# An antibody Fv against bovine mitochondrial thioredoxin

The starting design is an antibody Fv that sits over the active-site region of mitochondrial thioredoxin from Bos taurus. All structures and binding effects described here are computed, and none has been measured.

Target sequence: TFNIQDGPDFQDRVVNSETPVVVDFHAQWCGPCKILGPRLEKVVAKQHGKVVMAKVDIDDHTDLALEYEVSAVPTVLAMKNGDVVDKFVGIKDEDQLEAFLKKLIG

Starting design: VH: QVQLVQSGAEVKKPGASVKVSCKASGYTFTSYAINWVRQAPGQGLEWMGEIYPSYDYTYYDEKFQGRVTMTRDTSISTAYMELSRLRSDDTAVYYCARADLLTGGASDYWGQGTTVTVSS VL: DIQMTQSPSFLSASVGDRVTITCRASQSVDKYLAWYQQKPEKAPKRLIYKASTLDSGVPSRFSGSGSGTEFTLTISSLQPEDFATYYCQQLGGQSHTFGQGTKLEIK

Folding the sequences together gives this model.
């Protein structure tokens, strides 16, 4: 799990990643983000490196939020080979997150 | 244009409950949190809690835990706040307000307020 | 809960004066502080968000500064329409508490 620092960081670590990436768009003021974030981190850790998690604070990276049409928090994007292949908005339980990641990994 | 239109004034006796509605229009209701804020006569603003309508997440200030319930009906873009076991010091104007995604969660649009009077 | 202490509670000033209103948080709220103006019998109006960003349509005589635990709203040259009550609100905690307010009246 890592926090995106800037546009080039996102390009290198998410868009150009050889591993599928889940991208968590969140905000410090967002109550449900504080629930989802740790839960998603836990579920990602169980995948043995088959997926990595990137975190984007929308208040620090408004440009990325706009580019990827993020209109609510939390929003999670599933990205593979630089493309968005799935997404969801809001809180998911661990079983729902495992199913989401399973679709991404194959 | 964004609007939040609240239900009309209420007069209640101590021990009763009140349920205030807040109908949203002009934006995607499920994309923004709704805050409830009250203001007793001559007093300051008091944050009561929030609801995220998309997934029915709520958080209540500890002062109101056990007495407040915030709900919503997404089919009619309406949020509700219910306060139970009313006391005379619950007399206030109750506001709903939309939390703005891109401005740090601060409330950009407010309802007109609903006056609730609790008297014996 | 994070407690917000606003000072002064009451301020009397003349048109053209520079005024400063301060909010102090009991814990750091980073930049997540907003300022609102409220006139009698009206809903509050947002002036400033993220401590220092002026809301659209708000006159440039309003400015905000600060981060962490100390925040300031400044009105550089008071106008007649600025006589109102001002509130800060923190959004860094789980509860999003307001300061108690500052009533700004004409001298």
């Amino acid at each position: 799990t890592f926090n995106i620092q800037d546009g080039p960081d996102f390009q290198d670590r998410v868009v150009n990643s050889e591993t599928p990436v889940v991208v968590d768009f969140h905000a410090q003021w967002c109550g449900p983000c504080k629930i989802l974030g740790p839960r998603l981190e836990k579920v990602v850790a169980k995948q043995h490196g088959k997926v990595v998690m990137a975190k984007v604070d929308i208040d620090d990276h408004t440009d990325l939020a706009l580019e990827y049409e993020v209109s609510a928090v939390p929003t999670v994007l599933a990205m593979k080979n630089g493309d968005v292949v799935d997404k969801f908005v809001g809180i998911k339980d661990e079983d729902q997150l495992e199913a989401f990641l399973k679709k991404l990994i194959g | 244009q964004v609007q939040l239109v609240q239900s009309g004034a209420e007069v209640k006796k101590p021990g009763a409950s009140v349920k205030v509605s807040c109908k949203a229009s002009g934006y995607t209701f499920t994309s923004y949190a709704i805050n409830w804020v009250r203001q007793a006569p001559g007093q300051g603003l008091e944050w009561m809690g929030e609801i995220y309508p998309s997934y029915d997440y709520t958080y209540y200030d500890e002062k109101f835990q056990g007495r407040v319930t915030m709900t919503r009906d997404t089919s009619i873009s309406t949020a509700y706040m219910e306060l139970s076991r009313l006391r005379s010091d619950d007399t206030a104007v109750y506001y709903c307000a939309r939390a703005d995604l891109l401005t740090g969660g601060a409330s950009d649009y407010w309802g007109q307020g609903t006056t609730v009077t609790v008297s014996s | 809960d994070i407690q917000m202490t606003q000072s002064p509670s009451f301020l009397s000033a003349s048109v053209g004066d520079r005024v400063t209103i301060t909010c102090r948080a009991s814990q750091s709220v980073d930049k997540y502080l907003a300022w609102y103006q409220q006139k009698p019998e009206k809903a509050p109006k947002r002036l400033i968000y993220k401590a220092s960003t002026l809301d659209s349509g708000v006159p440039s005589r309003f400015s905000g500064s600060g981060s962490g635990t100390e925040f300031t709203l400044t009105i550089s040259s008071l106008q007649p329409e600025d006589f109102a009550t001002y509130y800060c609100q923190q959004l860094g905690g789980q509860s999003h508490t307001f300061g108690q307010g500052t009533k700004l009246e004409i001298k």

Binder residues are marked HC (heavy chain) or LC (light chain), and unmarked residues belong to the target. Numbering is sequential along each chain.

In CDR-H2, HC Y52, HC Y55 and HC Y57 gather around the target's P32. From CDR-H3, HC L101 lies against W29, I58 and the loop from S71 to V73. LC Y32 meets Q28, W29 and D59, while LC K31 and LC K50 form salt bridges with D60 and D59, respectively.

## CDR-H2 and the light-chain loops

What does HC Y57M do, exchanging a ring that rests on G31, P32 and I35 for a flexible chain?

The design ranks far worse than the start, which remains the running best. No reliable binding geometry emerges, so there are no new contacts to read. Methionine may be a poor substitute for a broad, flat ring against glycine and proline.

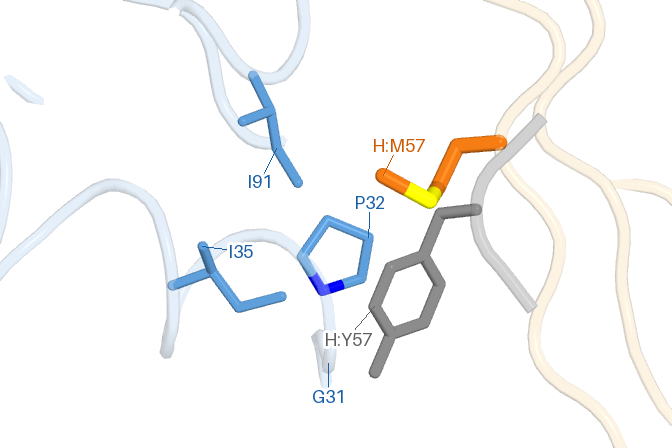
HC Y57M is shown with the old side chain in gray, the new one in orange, and target residues G31, P32, I35 and I91 in blue. Each close-up shows one of several predicted models, with close polar atoms joined by dashes; a bond that most other predictions lack is treated as absent in the text.

How do HC Y55F and LC L91Q fare together?

The tyrosine touches P32, G90 and I91 and hydrogen-bonds to the V73 backbone, while the CDR-L3 leucine only grazes W29. The pair ranks better and is carried forward. HC F55 gives up the hydrogen bond but adds P74 and V89, LC Q91 still grazes W29, and HC S31 settles against S71. This largely nonpolar patch may prefer a ring without a hydroxyl, though neither mutation is tested alone.

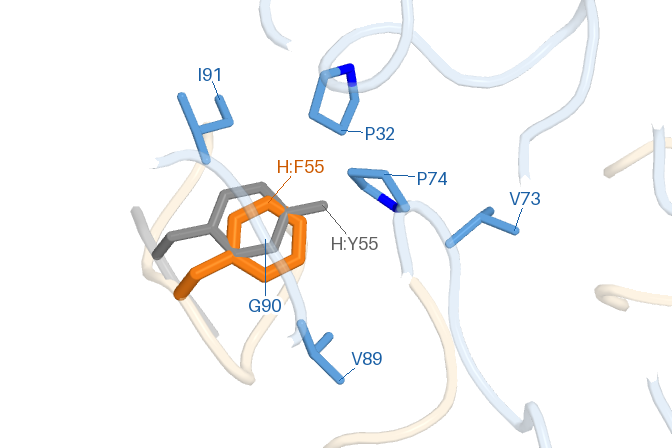
HC Y55F is shown with target residues P32, V73, P74, V89, G90 and I91.

What follows when LC G92D adds a side chain to a CDR-L3 glycine that just brushes K34?

It ranks better and joins the running best. LC D92 hydrogen-bonds to Q28 and makes a backbone hydrogen bond with K34. These polar links probably outweigh the accompanying loss of HC S31's packing on S71.

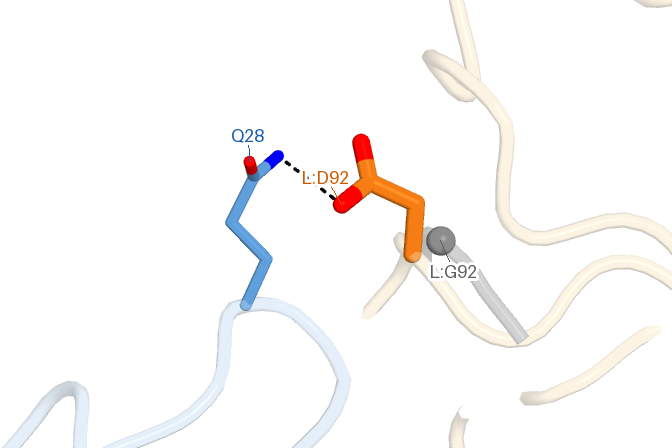
LC G92D appears beside the target's Q28.

What happens when HC Y57N and LC Y32L replace two tyrosines at once?

HC Y57 covers G31, P32, I35 and I91. LC Y32, in CDR-L1, lies on Q28, W29 and D59 and hydrogen-bonds to D59. This round ranks far worse than the running best, and the Fv cannot be placed with confidence. Losing the HC Y57 ring may be enough to explain it, as with methionine, but the round does not separate the mutations.

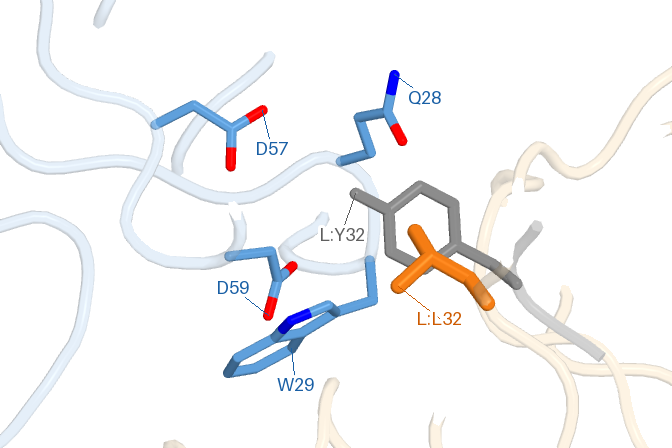
LC Y32L is drawn with target residues Q28, W29, D57 and D59.

## CDR-H3 and its neighbors

What comes of HC G104I, at a CDR-H3 glycine in faint contact with W29 and D59?

The result ranks worse, so glycine stays. Isoleucine only skims W29 and no longer reaches D59. Its branched side chain may restrict the loop while adding no useful packing.

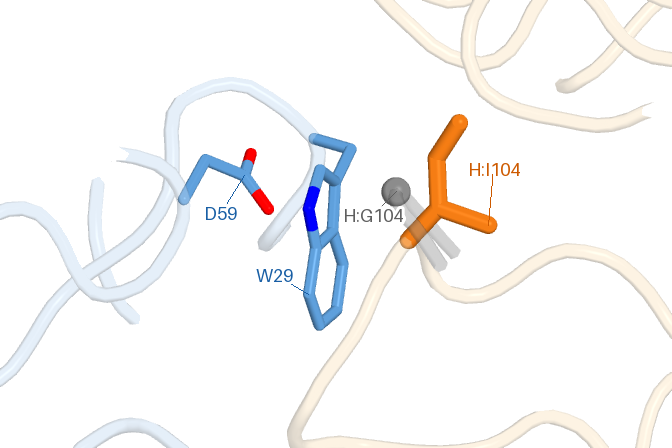
HC G104I is shown near the target's W29 and D59.

How does the design respond to HC S31N with HC A99Q?

The CDR-H1 serine lightly touches S71 and A72, and the CDR-H3 alanine has no lasting target contact. Together the mutations rank better, and both are kept. HC N31 packs against S71, while HC Q99 just reaches W29. Longer polar side chains may close small gaps, although the credit cannot be divided.

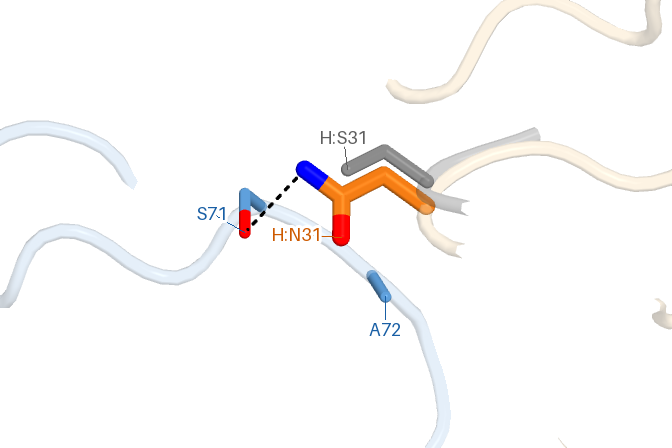
HC S31N appears with the target's S71 and A72.

What is the effect of HC A106G, at a CDR-H3 alanine that makes no consistent contact with the target?

This design ranks far better and becomes the running best. The glycine makes no steady contact either, but the loop engages differently. HC L101 gains a backbone-to-backbone hydrogen bond with V73 while leaving W29 and I58, and HC L102 now packs against S71 as HC N31 stops doing so. Removing the methyl group plausibly frees the loop to line up with the target's backbone.

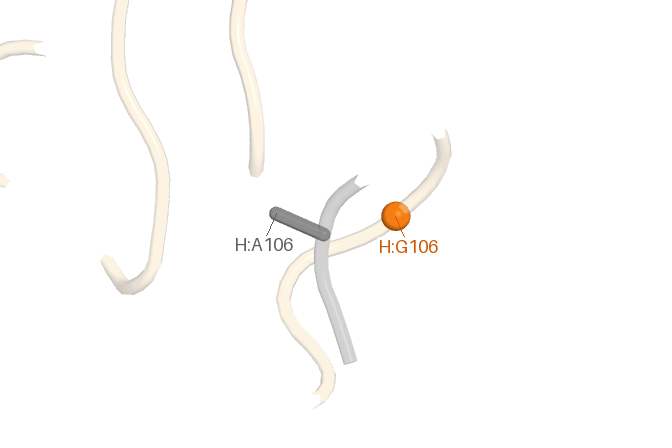
HC A106G is shown with no target residue close enough to draw.

What if HC L102S makes the leucine now resting on S71 small and polar?

The mutation ranks far worse and is dropped. Serine still touches S71, so the contacts alone do not explain the fall. Leucine may help cover the nearby nonpolar surface around I58 and V70.

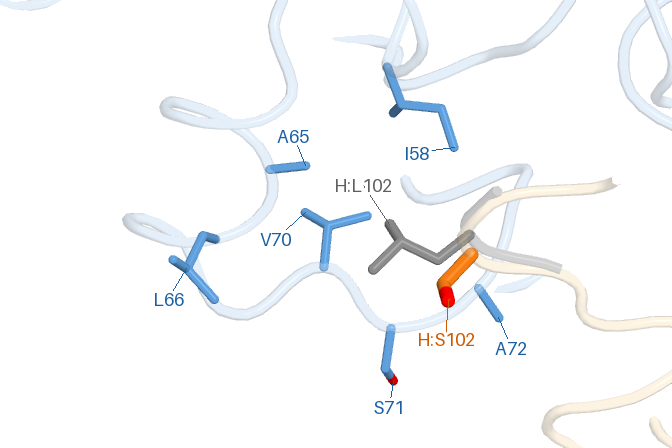
HC L102S is drawn among target residues I58, A65, L66, V70, S71 and A72.

## Around the target's Q28, W29 and P32

Where does the pair HC Y52F and HC Q99S land?

The tyrosine leans on P32, and the glutamine grazes W29. The pair ranks worse, and neither is kept. HC F52 still meets P32, but HC S99 has no steady contact and LC Y32 loses its packing against D59. The missing hydroxyl, the shorter CDR-H3 side chain or both could be responsible.

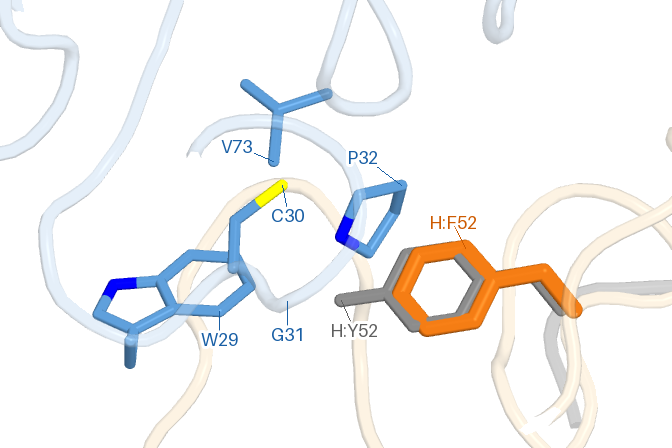
HC Y52F is shown with target residues W29, C30, G31, P32 and V73.

What about HC G104K together with LC D92L?

The glycine skims W29. The aspartate packs against and hydrogen-bonds to Q28, and has its backbone bond with K34. The combination ranks far worse than the running best. LC L92 loses only the Q28 hydrogen bond, HC K104 still skims W29, and HC L102 picks up I58 and V70. Both the lost bond and a side chain in place of the loop's glycine are plausible costs.

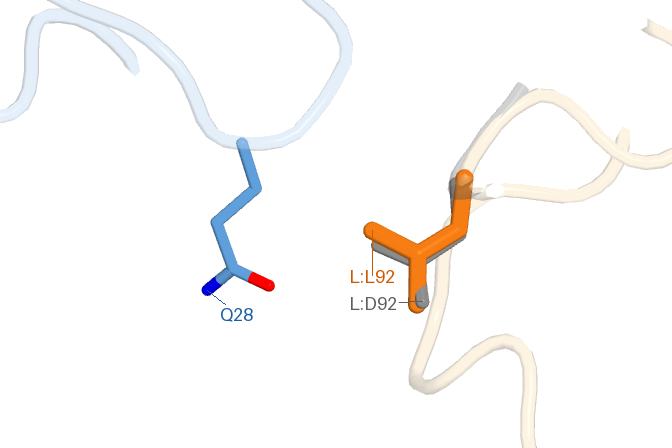
LC D92L appears next to the target's Q28.

What does LC Y32A do, removing the ring that lies on Q28, W29 and D59 along with its hydrogen bond to D59?

It ranks about the same, and the running best keeps tyrosine. Alanine touches only Q28, while LC V29 gains a backbone hydrogen bond to that residue. The new bond may compensate, or the tyrosine may contribute less than its contacts suggest.

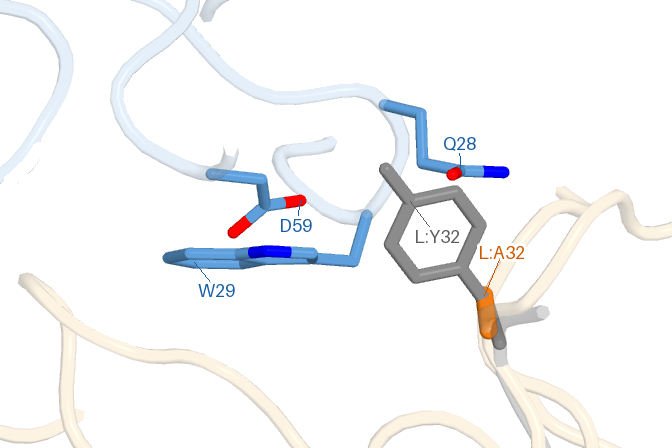
LC Y32A is drawn with the target's Q28, W29 and D59.

How does HC Y57N fare alone, replacing the ring over G31, P32, I35 and I91?

It ranks far worse and is set aside. Asparagine retains P32 and I91 but loses G31 and I35. Taken with the methionine result, this suggests that the site needs a broad aromatic surface, which neither a small amide nor a flexible nonpolar chain supplies.

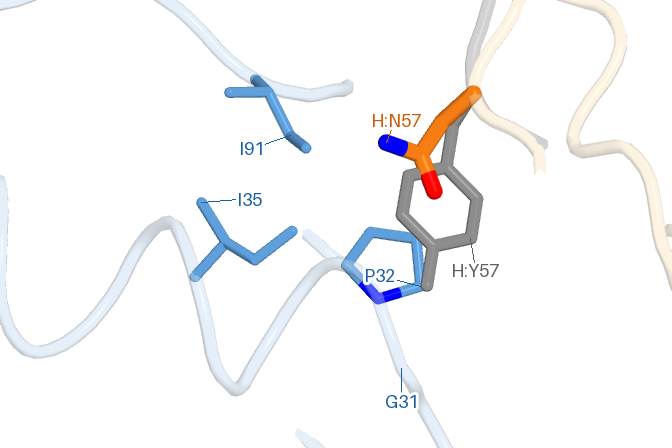
HC Y57N is shown against target residues G31, P32, I35 and I91.

What results from combining HC L101V and LC D92Q?

The leucine touches A72 and pairs its backbone with that of V73, while the aspartate engages Q28 and K34. Against the running best, the round ranks far worse. HC V101 meets W29 in place of A72 and V73, whereas LC Q92 keeps the hydrogen bonds but loses the packing on Q28. Valine branches close to the backbone and may disrupt the pairing with V73, though losing the aspartate's charge could also matter.

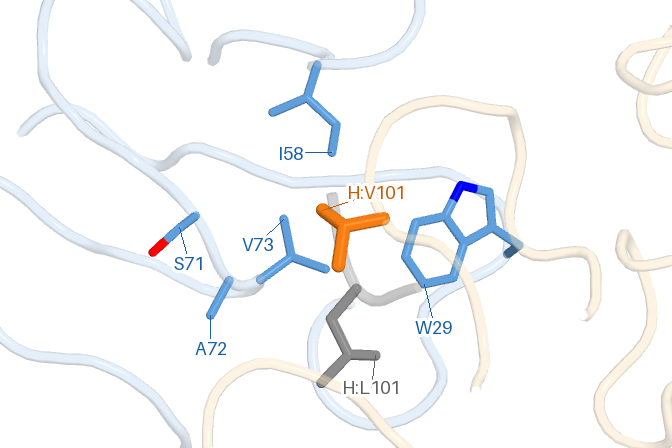
HC L101V appears with target residues W29, I58, S71, A72 and V73.

What happens when HC Y52W enlarges a ring that leans on P32?

Tryptophan ranks far worse, so tyrosine stays. The larger ring reaches C30 and V73 as well as P32, and HC L102 gains V70, but HC N31 loses a hydrogen bond to S71 that it makes in the running best. The added bulk may shift neighboring loops out of their preferred fit.

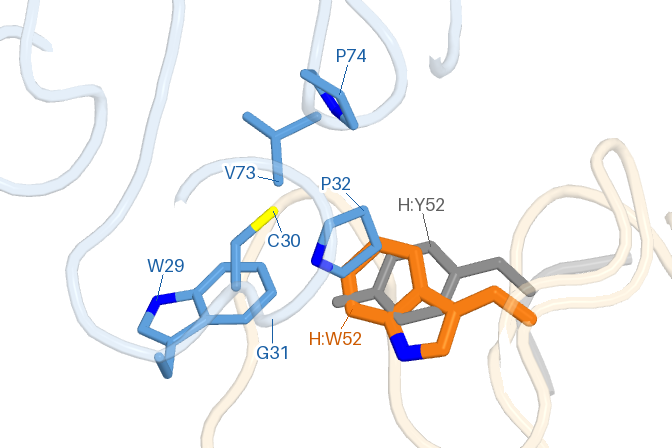
HC Y52W is drawn with the target's W29, C30, G31, P32, V73 and P74.

## The edge by W29 and D59

What does HC G104L bring to the glycine position that skims W29?

The design ranks far worse than the running best. Leucine makes the same marginal contact, while HC N31 loses its bond to S71 and LC Y32 its packing on D59. A side chain here seems to disturb the seating of both chains.

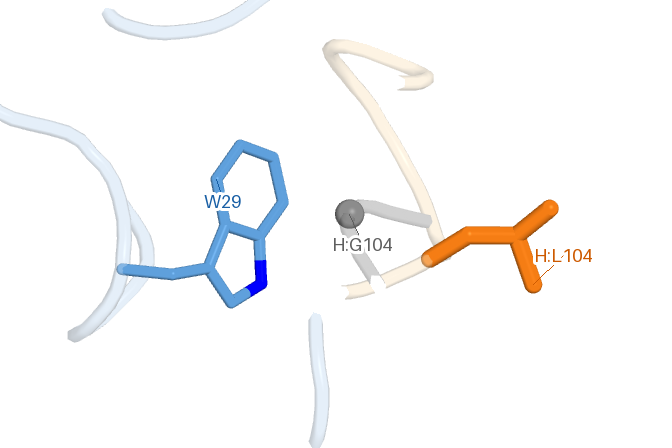
HC G104L is shown beside the target's W29.

How does LC K31N turn out, removing a positive charge from CDR-L1?

This lysine pairs with D60 in the starting design but only brushes D59 in the running best. The ranking is essentially unchanged, and lysine is retained. Asparagine has no stable target contact, which suggests that the charge contributes little by this stage.

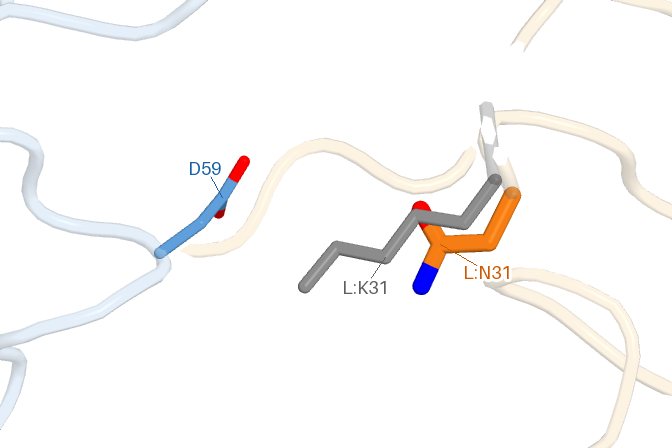
LC K31N appears near the target's D59.

What does HC G104N do, putting a small polar side chain where glycine grazes W29?

It ranks far worse and is not kept. Asparagine still only grazes W29, and HC L102 gains I58. Since nonpolar and polar replacements both fall behind, the loop probably needs glycine's small size or backbone freedom.

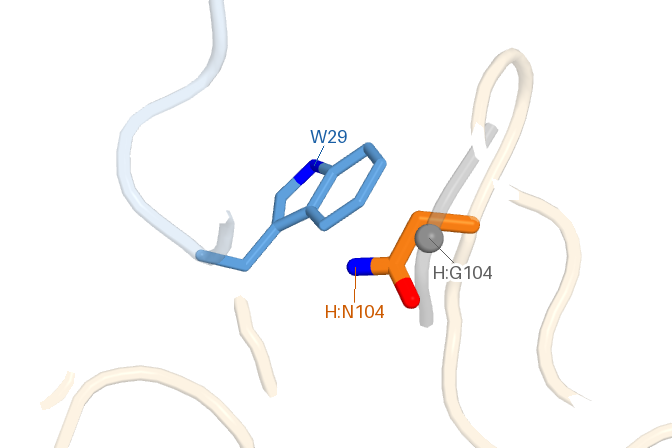
HC G104N is drawn with the target's W29.

## The whole interface

The best design overall carries HC S31N, HC Y55F, HC A99Q, HC A106G, LC L91Q and LC G92D. It ranks far better than the start, and its interface is predicted with confidence.

Final design: VH: QVQLVQSGAEVKKPGASVKVSCKASGYTFTNYAINWVRQAPGQGLEWMGEIYPSFDYTYYDEKFQGRVTMTRDTSISTAYMELSRLRSDDTAVYYCARQDLLTGGGSDYWGQGTTVTVSS VL: DIQMTQSPSFLSASVGDRVTITCRASQSVDKYLAWYQQKPEKAPKRLIYKASTLDSGVPSRFSGSGSGTEFTLTISSLQPEDFATYYCQQQDGQSHTFGQGTKLEIK

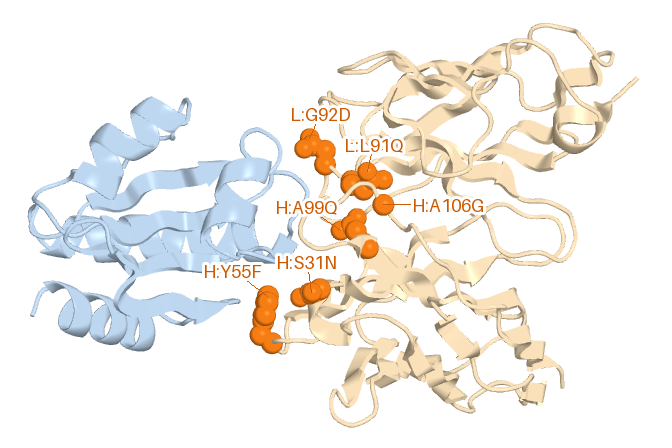
The final complex is shown with the target in pale blue, the binder in pale orange, and side chains that differ from the start as orange spheres.

What does this target want from a binder?

The predictions favor aromatic rings around P32: tyrosine at HC 52 and HC 57, and phenylalanine at HC 55, facing P74, G90 and I91. Along the loop from S71 to V73, they favor leucines at HC 101 and HC 102 and a backbone hydrogen bond to V73, apparently supported by glycines at HC 104 and HC 106. At the polar edge, they favor aspartate at LC 92 for Q28 and K34.

HC N31 adds a hydrogen bond to S71, but like HC F55, HC Q99 and LC Q91, it enters only as half of a pair. LC K50 keeps its salt bridge with D59 and is never varied. LC K31 and LC Y32 each tolerate a smaller residue with little predicted effect.

The predictions argue against removing the ring at HC 57, enlarging it at HC 52, putting serine at HC 102 or adding a side chain at HC 104. Extra contacts alone do not improve predicted binding here, and some of the largest effects come from loop positions that hardly touch the target.